Binder design against a ricin B lectin domain

A phenylalanine on a target strand, touched by both a strand and loops of the starting binder, marks this site on a ricin B lectin domain-containing protein from Burkholderiaceae. The binder is a 92-residue miniprotein. All structures here are models, so every effect on binding is a prediction rather than a measurement.

Target sequence: MATPNELAATVTFKIVSYVDPEFVLYVKRGDPGQLVSVTSQPIPKSSLSTWIYDGSNSKLFLKYDFDATNEDGSYKVVGNSSDAAARIKVTVPDTDDCRTWTMTKFNGNLYRFDSVEKPGLSLGLPAGVGDDFGVKFVPTDVTWQTPGQIWQCTVSA

Starting binder: SLLSKNALMPLDIKGNKVTVSLFYPNGETKVLGTAEVPKEVVEKEKKELRKEKRKLKKEAKTKEDKNKLLDKLTKARNEYLKKILKIVKANQ

Computed backbone of the complex, before any changes:
Amino acid sequence: MATPNELAATVTFKIVSYVDPEFVLYVKRGDPGQLVSVTSQPIPKSSLSTWIYDGSNSKLFLKYDFDATNEDGSYKVVGNSSDAAARIKVTVPDTDDCRTWTMTKFNGNLYRFDSVEKPGLSLGLPAGVGDDFGVKFVPTDVTWQTPGQIWQCTVSA
Amino acid sequence: SLLSKNALMPLDIKGNKVTVSLFYPNGETKVLGTAEVPKEVVEKEKKELRKEKRKLKKEAKTKEDKNKLLDKLTKARNEYLKKILKIVKANQ
Repeated sequence: MATPNELAATVTFKIVSYVDPEFVLYVKRGDPGQLVSVTSQPIPKSSLSTWIYDGSNSKLFLKYDFDATNEDGSYKVVGNSSDAAARIKVTVPDTDDCRTWTMTKFNGNLYRFDSVEKPGLSLGLPAGVGDDFGVKFVPTDVTWQTPGQIWQCTVSA
Repeated sequence: SLLSKNALMPLDIKGNKVTVSLFYPNGETKVLGTAEVPKEVVEKEKKELRKEKRKLKKEAKTKEDKNKLLDKLTKARNEYLKKILKIVKANQ
């Protein structure tokens, strides 16, 4: 039902793992070069866990919560490394390192994030998953039988 | 589309009402069961799953063990879902 364009710009959402919904996709500090990781611990105010997807350019953004520290109104852009073995990192907007994703719907609120630049790779949990472990590129499973690359996306406001 | 092979099994709990379904990639769903289940029964199974997850994480000491943890957590979730489905069917 919801398409990437219907989730763009005005819709914010939380992303948790289908394997273990206690694992929330987040960035501990919203600085360029920080890992995009998962945590099951309470998320402090200084961390970013709210996402926006813009289907017109296939970019996944971190949203700053409203507060005095977001004085210029800018969003951090979720980028990825060009190295397939590297963990996924936050980058600045519109750099060559900013990679794009197709937000591919399975059913309901279940999605896979497919790399546009690296066909056949998707956003997934590492095999040794744990708190603050970086998410990574994993081989896309078009049969949806690899749950570590399946994410629950819940609209938040 | 490969309906039987590509299904996922989300769990829907609203109060005491537990619904177990198969979700297919074409947007179709098939309800496997729905029943009123006492909260303490569902909470017991949730606690058992949480205990198993903690055990698996604690037992994963070597790098090789940790590399298998995602698969083990996936299997634990699947066993939990099978138990919930049995409980739902027994309460229909």

Every replacement is in the binder. Each variant is made from, and compared with, the template, meaning the best design so far.

1. What does T74V, in the binder's second helix, do? Result: The variant outperforms the starting design in silico and becomes the template. Threonine rests against target P147, and valine keeps that contact while adding target V19. Exchanging a hydroxyl for a methyl group probably suits these nonpolar neighbours.

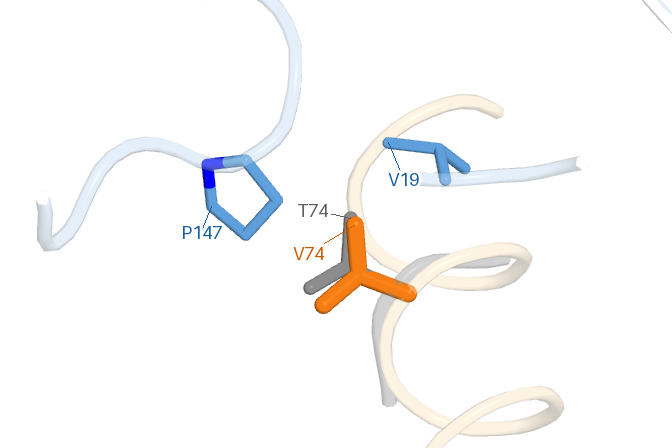
T74V near target V19 and P147, with the old side chain gray, the new one orange and target residues blue. These views use one predicted model apiece and draw its polar contacts as dashes; the description keeps to bonds found in a majority of the models.

2. How do Y24Q, in the second strand, and P25N, in the following loop, fare together? Result: The modelled interface deteriorates sharply, and the template stays. Binder Y24 makes a backbone hydrogen bond with target N107, and P25 lies against target F106. The variant cannot be placed reliably, so its contacts are unknown and neither replacement can be singled out.

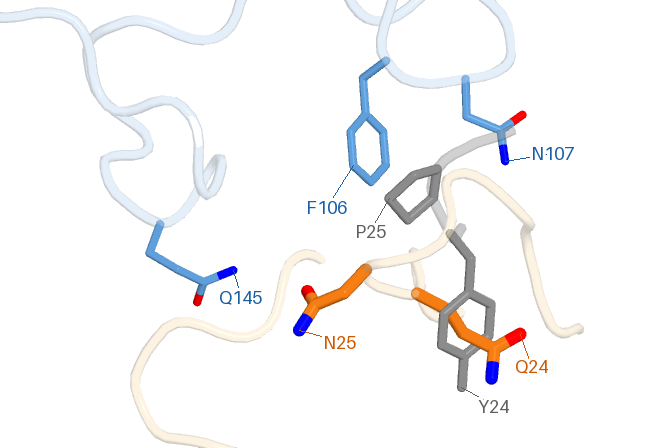
Y24Q and P25N laid onto the earlier pose, near target F106, N107 and Q145.

3. What follows from the loop replacements L3F and P25R? Result: The modelled interface improves, and both are carried forward. Position 3 makes no consistent contact with either side chain. R25 keeps proline's contact with target F106 and adds a hydrogen bond to the backbone of target V142, while binder K5 settles against target Q145. Arginine's reach is a plausible explanation, though P25R is not tested alone.

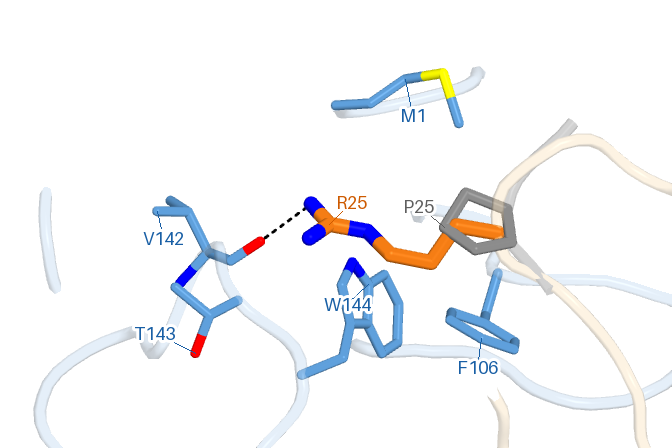
P25R near target F106, V142, T143 and W144.

4. What happens with K5P and A7G in the N-terminal loop? Result: This variant underperforms severely in silico and is dropped. Binder K5 leans on target Q145 and forms a backbone hydrogen bond with it, while A7 grazes target F106. No dependable pose emerges for the variant. Proline restricts the backbone and glycine loosens it, so either might disturb the loop.

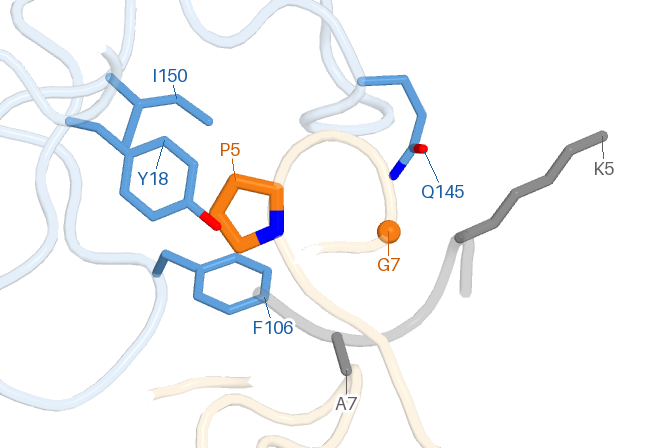
K5P and A7G laid onto the earlier pose, near target Y18, F106, Q145 and I150.

5. How does Y24N fare with K53N, in the first helix? Result: The modelled interface deteriorates greatly, so neither is kept. Position 24 loses its backbone hydrogen bond with target N107 and only brushes target T143 and Q145. N53 still touches target D20 but, being neutral, lacks lysine's salt bridges to target D20 and E22. The pose shifts, and binder R54 and K57 pair with those acids instead. Either replacement could be responsible.

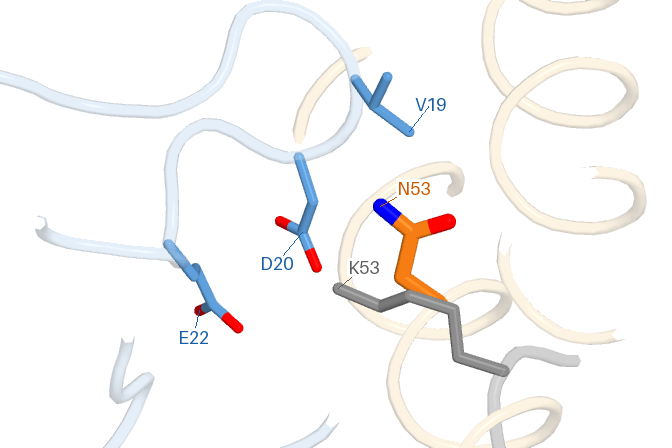
K53N near target V19, D20 and E22.

6. What comes of L69F and R77V in the second helix? Result: The pair underperforms in silico and is set aside. Binder L69 only skims target A127 and V129, whereas phenylalanine lies against target G128, V129 and F133. Valine at 77 keeps target V19 but gives up arginine's packing and backbone hydrogen bond with target Y18. That loss may outweigh the added nonpolar contact.

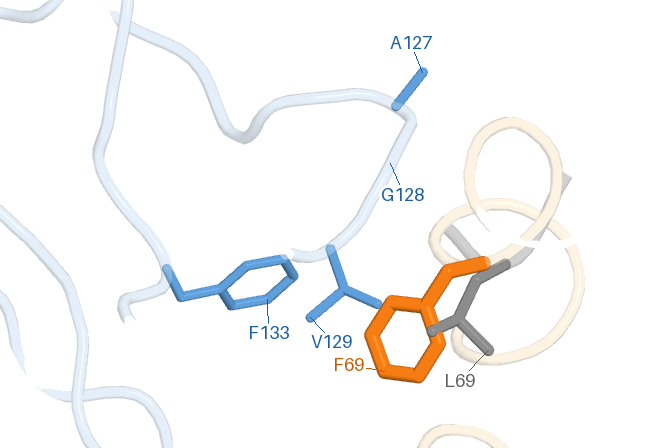
L69F near target A127, G128, V129 and F133.

7. What is the effect of N6L, in the N-terminal loop, with G27R, in the third strand? Result: The modelled interface deteriorates, and the template stands. Binder N6 hardly reaches target F106, while leucine meets target F106, T143, W144 and Q145. Position 27 only grazes target N107 before and after. Binder K5 stops packing against target Q145, but the contacts do not clearly explain the decline.

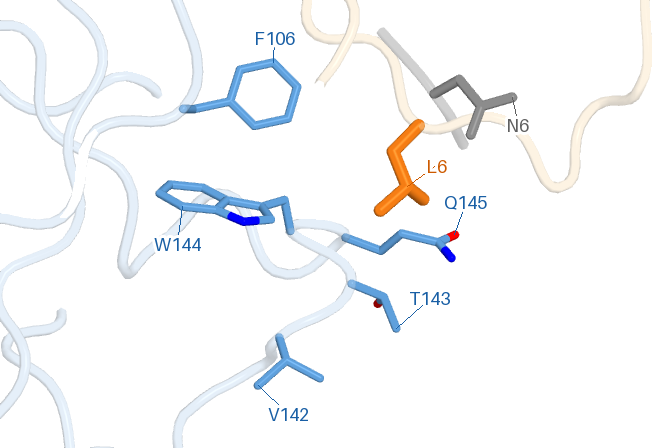
N6L near target F106, T143, W144 and Q145.

8. What does L8I do in the same loop? Result: It underperforms by a wide margin in silico, so leucine stays. Both side chains contact target Y18, F106, L110 and I150. Nearby, however, binder K5 loses its packing against target Q145, and binder P10 against target L110. Isoleucine branches closer to the backbone, which may distort how the loop sits on this hydrophobic patch.

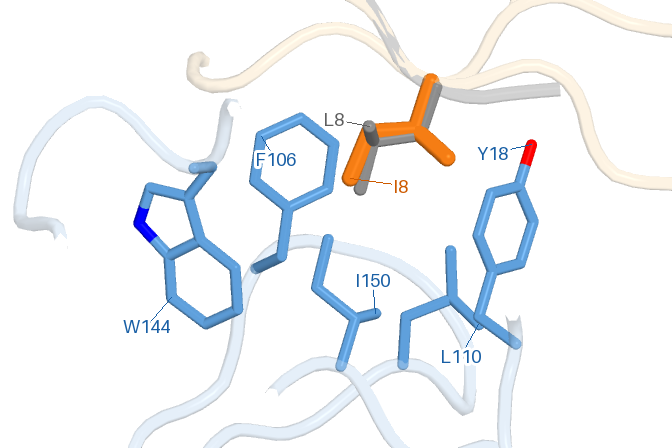
L8I among target Y18, F106, L110, W144 and I150.

9. How does K53E fare in the first helix? Result: The modelled interface deteriorates, and the replacement is discarded. Lysine forms salt bridges with target D20 and E22. Glutamate forfeits them and puts a negative charge close to D20. As the only replacement here, it points to a preference for positive charge at this position.

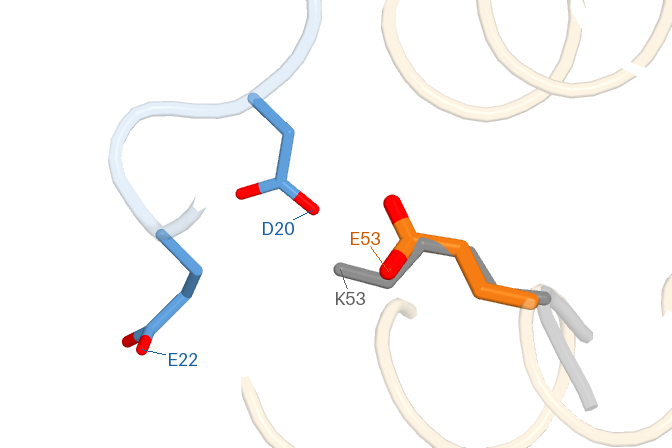
K53E near target D20 and E22.

10. What follows from F23Q and Y24K in the second strand? Result: In silico, the variant underperforms badly and is not kept. Binder F23 covers target N107, G108 and L110, whereas glutamine touches target F106 and N107. K24 loses the backbone hydrogen bond with N107 and finds no lasting partner. One or both aromatic rings may help position this strand.

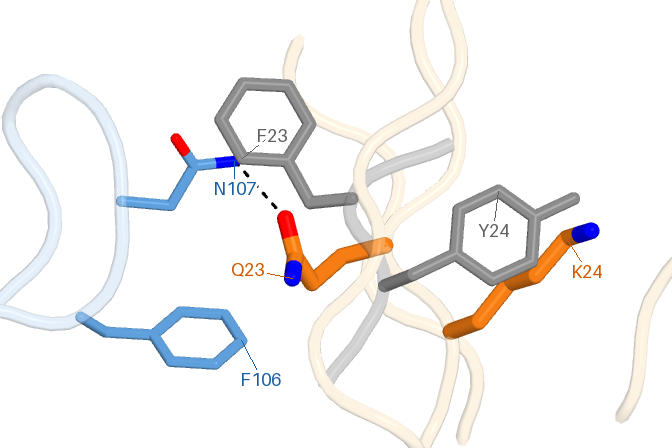
F23Q and Y24K near target F106 and N107, with the old binder laid onto the new pose.

11. What happens with L49K and K53R in the first helix? Result: The variant outperforms the template in silico and takes its place. Binder L49 has no regular partner, but lysine forms a salt bridge with target D20. R53 retains the bridges to target D20 and E22, adding contact with target F23 and a hydrogen bond to target S40. Extra positive charge and arginine's broad hydrogen-bonding group both plausibly help, though their shares cannot be separated.

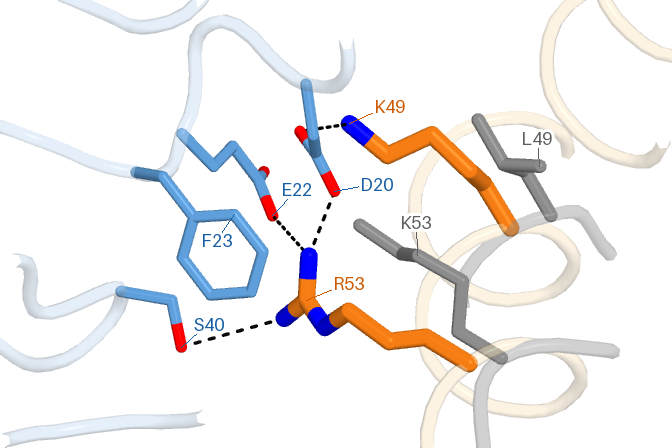
L49K and K53R near target D20, E22, F23 and S40.

12. What does E28D do in the third strand? Result: The modelled interface is essentially unchanged, and the template keeps glutamate. Both residues make a backbone hydrogen bond with target N107, which probably explains why a shorter side chain of the same charge is tolerated.

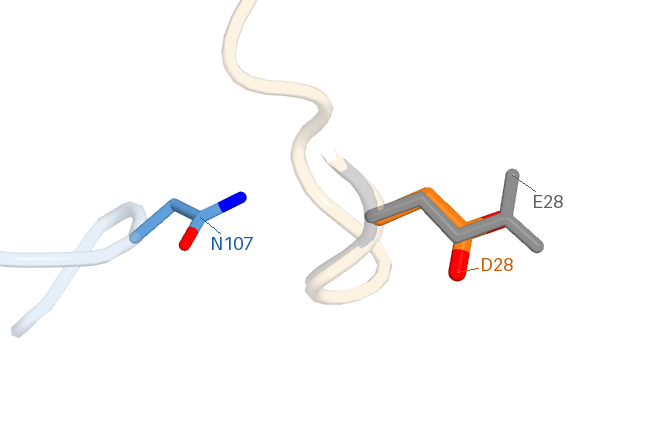
E28D beside target N107.

13. How do F23Q and Y24H fare in the second strand? Result: The modelled interface deteriorates markedly, and both are dropped. In the template, binder F23 lies against target N107, G108 and L110, and Y24 makes its backbone hydrogen bond with N107. The variant's placement is too uncertain to assign contacts. Histidine's ring does not rescue a design carrying F23Q.

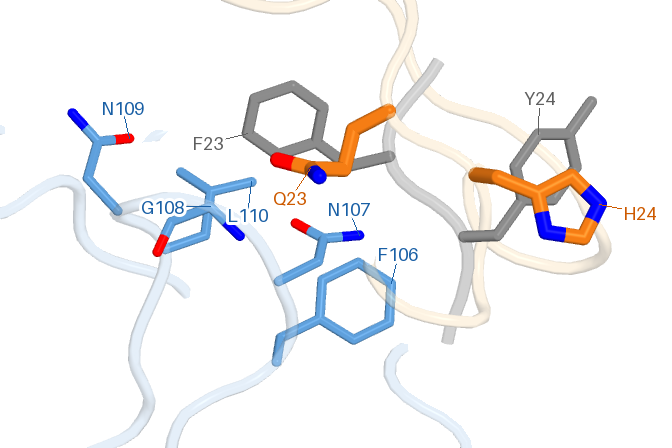
F23Q and Y24H near target F106, N107, G108 and L110.

14. What comes of F23Y, in the second strand, with K57I, in the first helix? Result: The variant performs about as well as the template in silico and is not adopted. Tyrosine preserves phenylalanine's contacts with target N107, G108 and L110, suggesting that either ring fits. Binder K57 only brushes target G130 and D131, while isoleucine rests against G130, with no net gain for the pair.

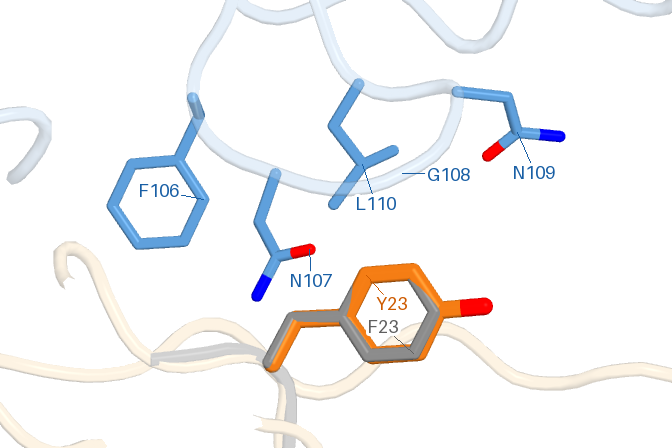
F23Y near target N107, G108 and L110.

15. What is the effect of E28R, in the third strand, with K49N, in the first helix? Result: The pair underperforms heavily in silico, leaving the template in place. R28 keeps the backbone hydrogen bond with target N107. N49 loses lysine's salt bridge to target D20, and binder R53 slips off target F23. Weaker charge pairing may contribute, but so may the charge reversal at 28.

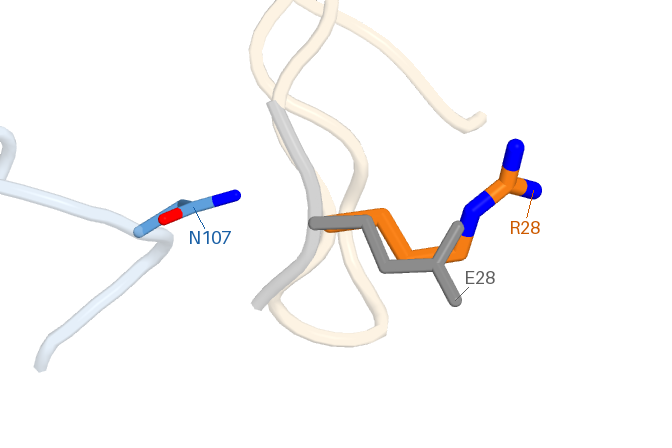
E28R beside target N107.

16. What follows from K5N and P10L in the N-terminal loop? Result: The modelled interface holds roughly level, and the template is retained. N5 lacks lysine's backbone hydrogen bond with target Q145. Binder P10 lightly touches target Y18 and L110, whereas leucine sits against target Y18 and Q152. Binder F23 also loses target L110. These changes may cancel, or each may matter little.

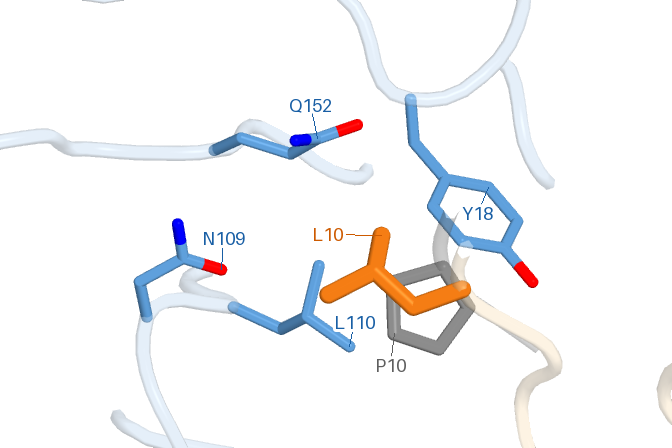
K5N's partner replacement P10L near target Y18, L110 and Q152.

The best design overall is variant 11, carrying L3F, P25R, L49K, K53R and T74V. It far outperforms the starting design in silico, and its interface is predicted with confidence.

Final binder: SLFSKNALMPLDIKGNKVTVSLFYRNGETKVLGTAEVPKEVVEKEKKEKRKERRKLKKEAKTKEDKNKLLDKLVKARNEYLKKILKIVKANQ

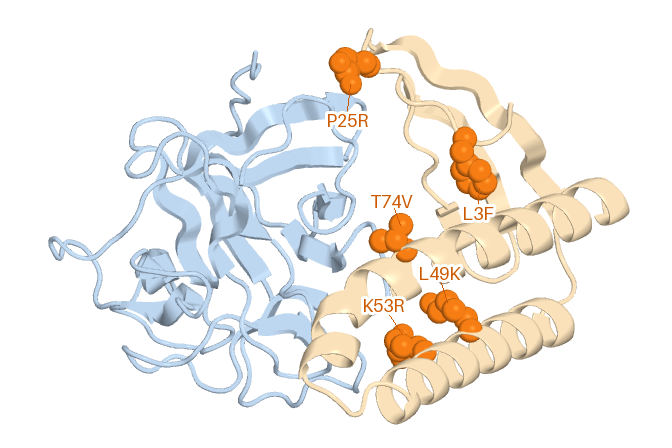
The final complex, with the target pale blue, the binder pale orange and side chains that differ from the start as orange spheres.

What does this target want from a binder? The predictions favor leucine at binder position 8, against target Y18, F106, L110 and I150, and nonpolar L70 and V74 around target V19 and P147. They favor positive side chains at 49, 50 and 53, facing target D20 and E22. R77 holds target Y18, and R25 lies against target F106 while reaching the target backbone, at T143 in the final model. Along target N107, the preferred arrangement has phenylalanine or tyrosine at 23, tyrosine at 24 and either acidic residue at 28, with backbone hydrogen bonds securing the strands.

The clearest things to avoid are isoleucine at 8 and glutamate at 53. Replacing Y24, putting glutamine at 23, removing R77, and the pairs K5P with A7G, N6L with G27R and E28R with K49N are also disfavored, although that evidence comes only from combined replacements. Added hydrophobic contact does not by itself ensure better predicted binding.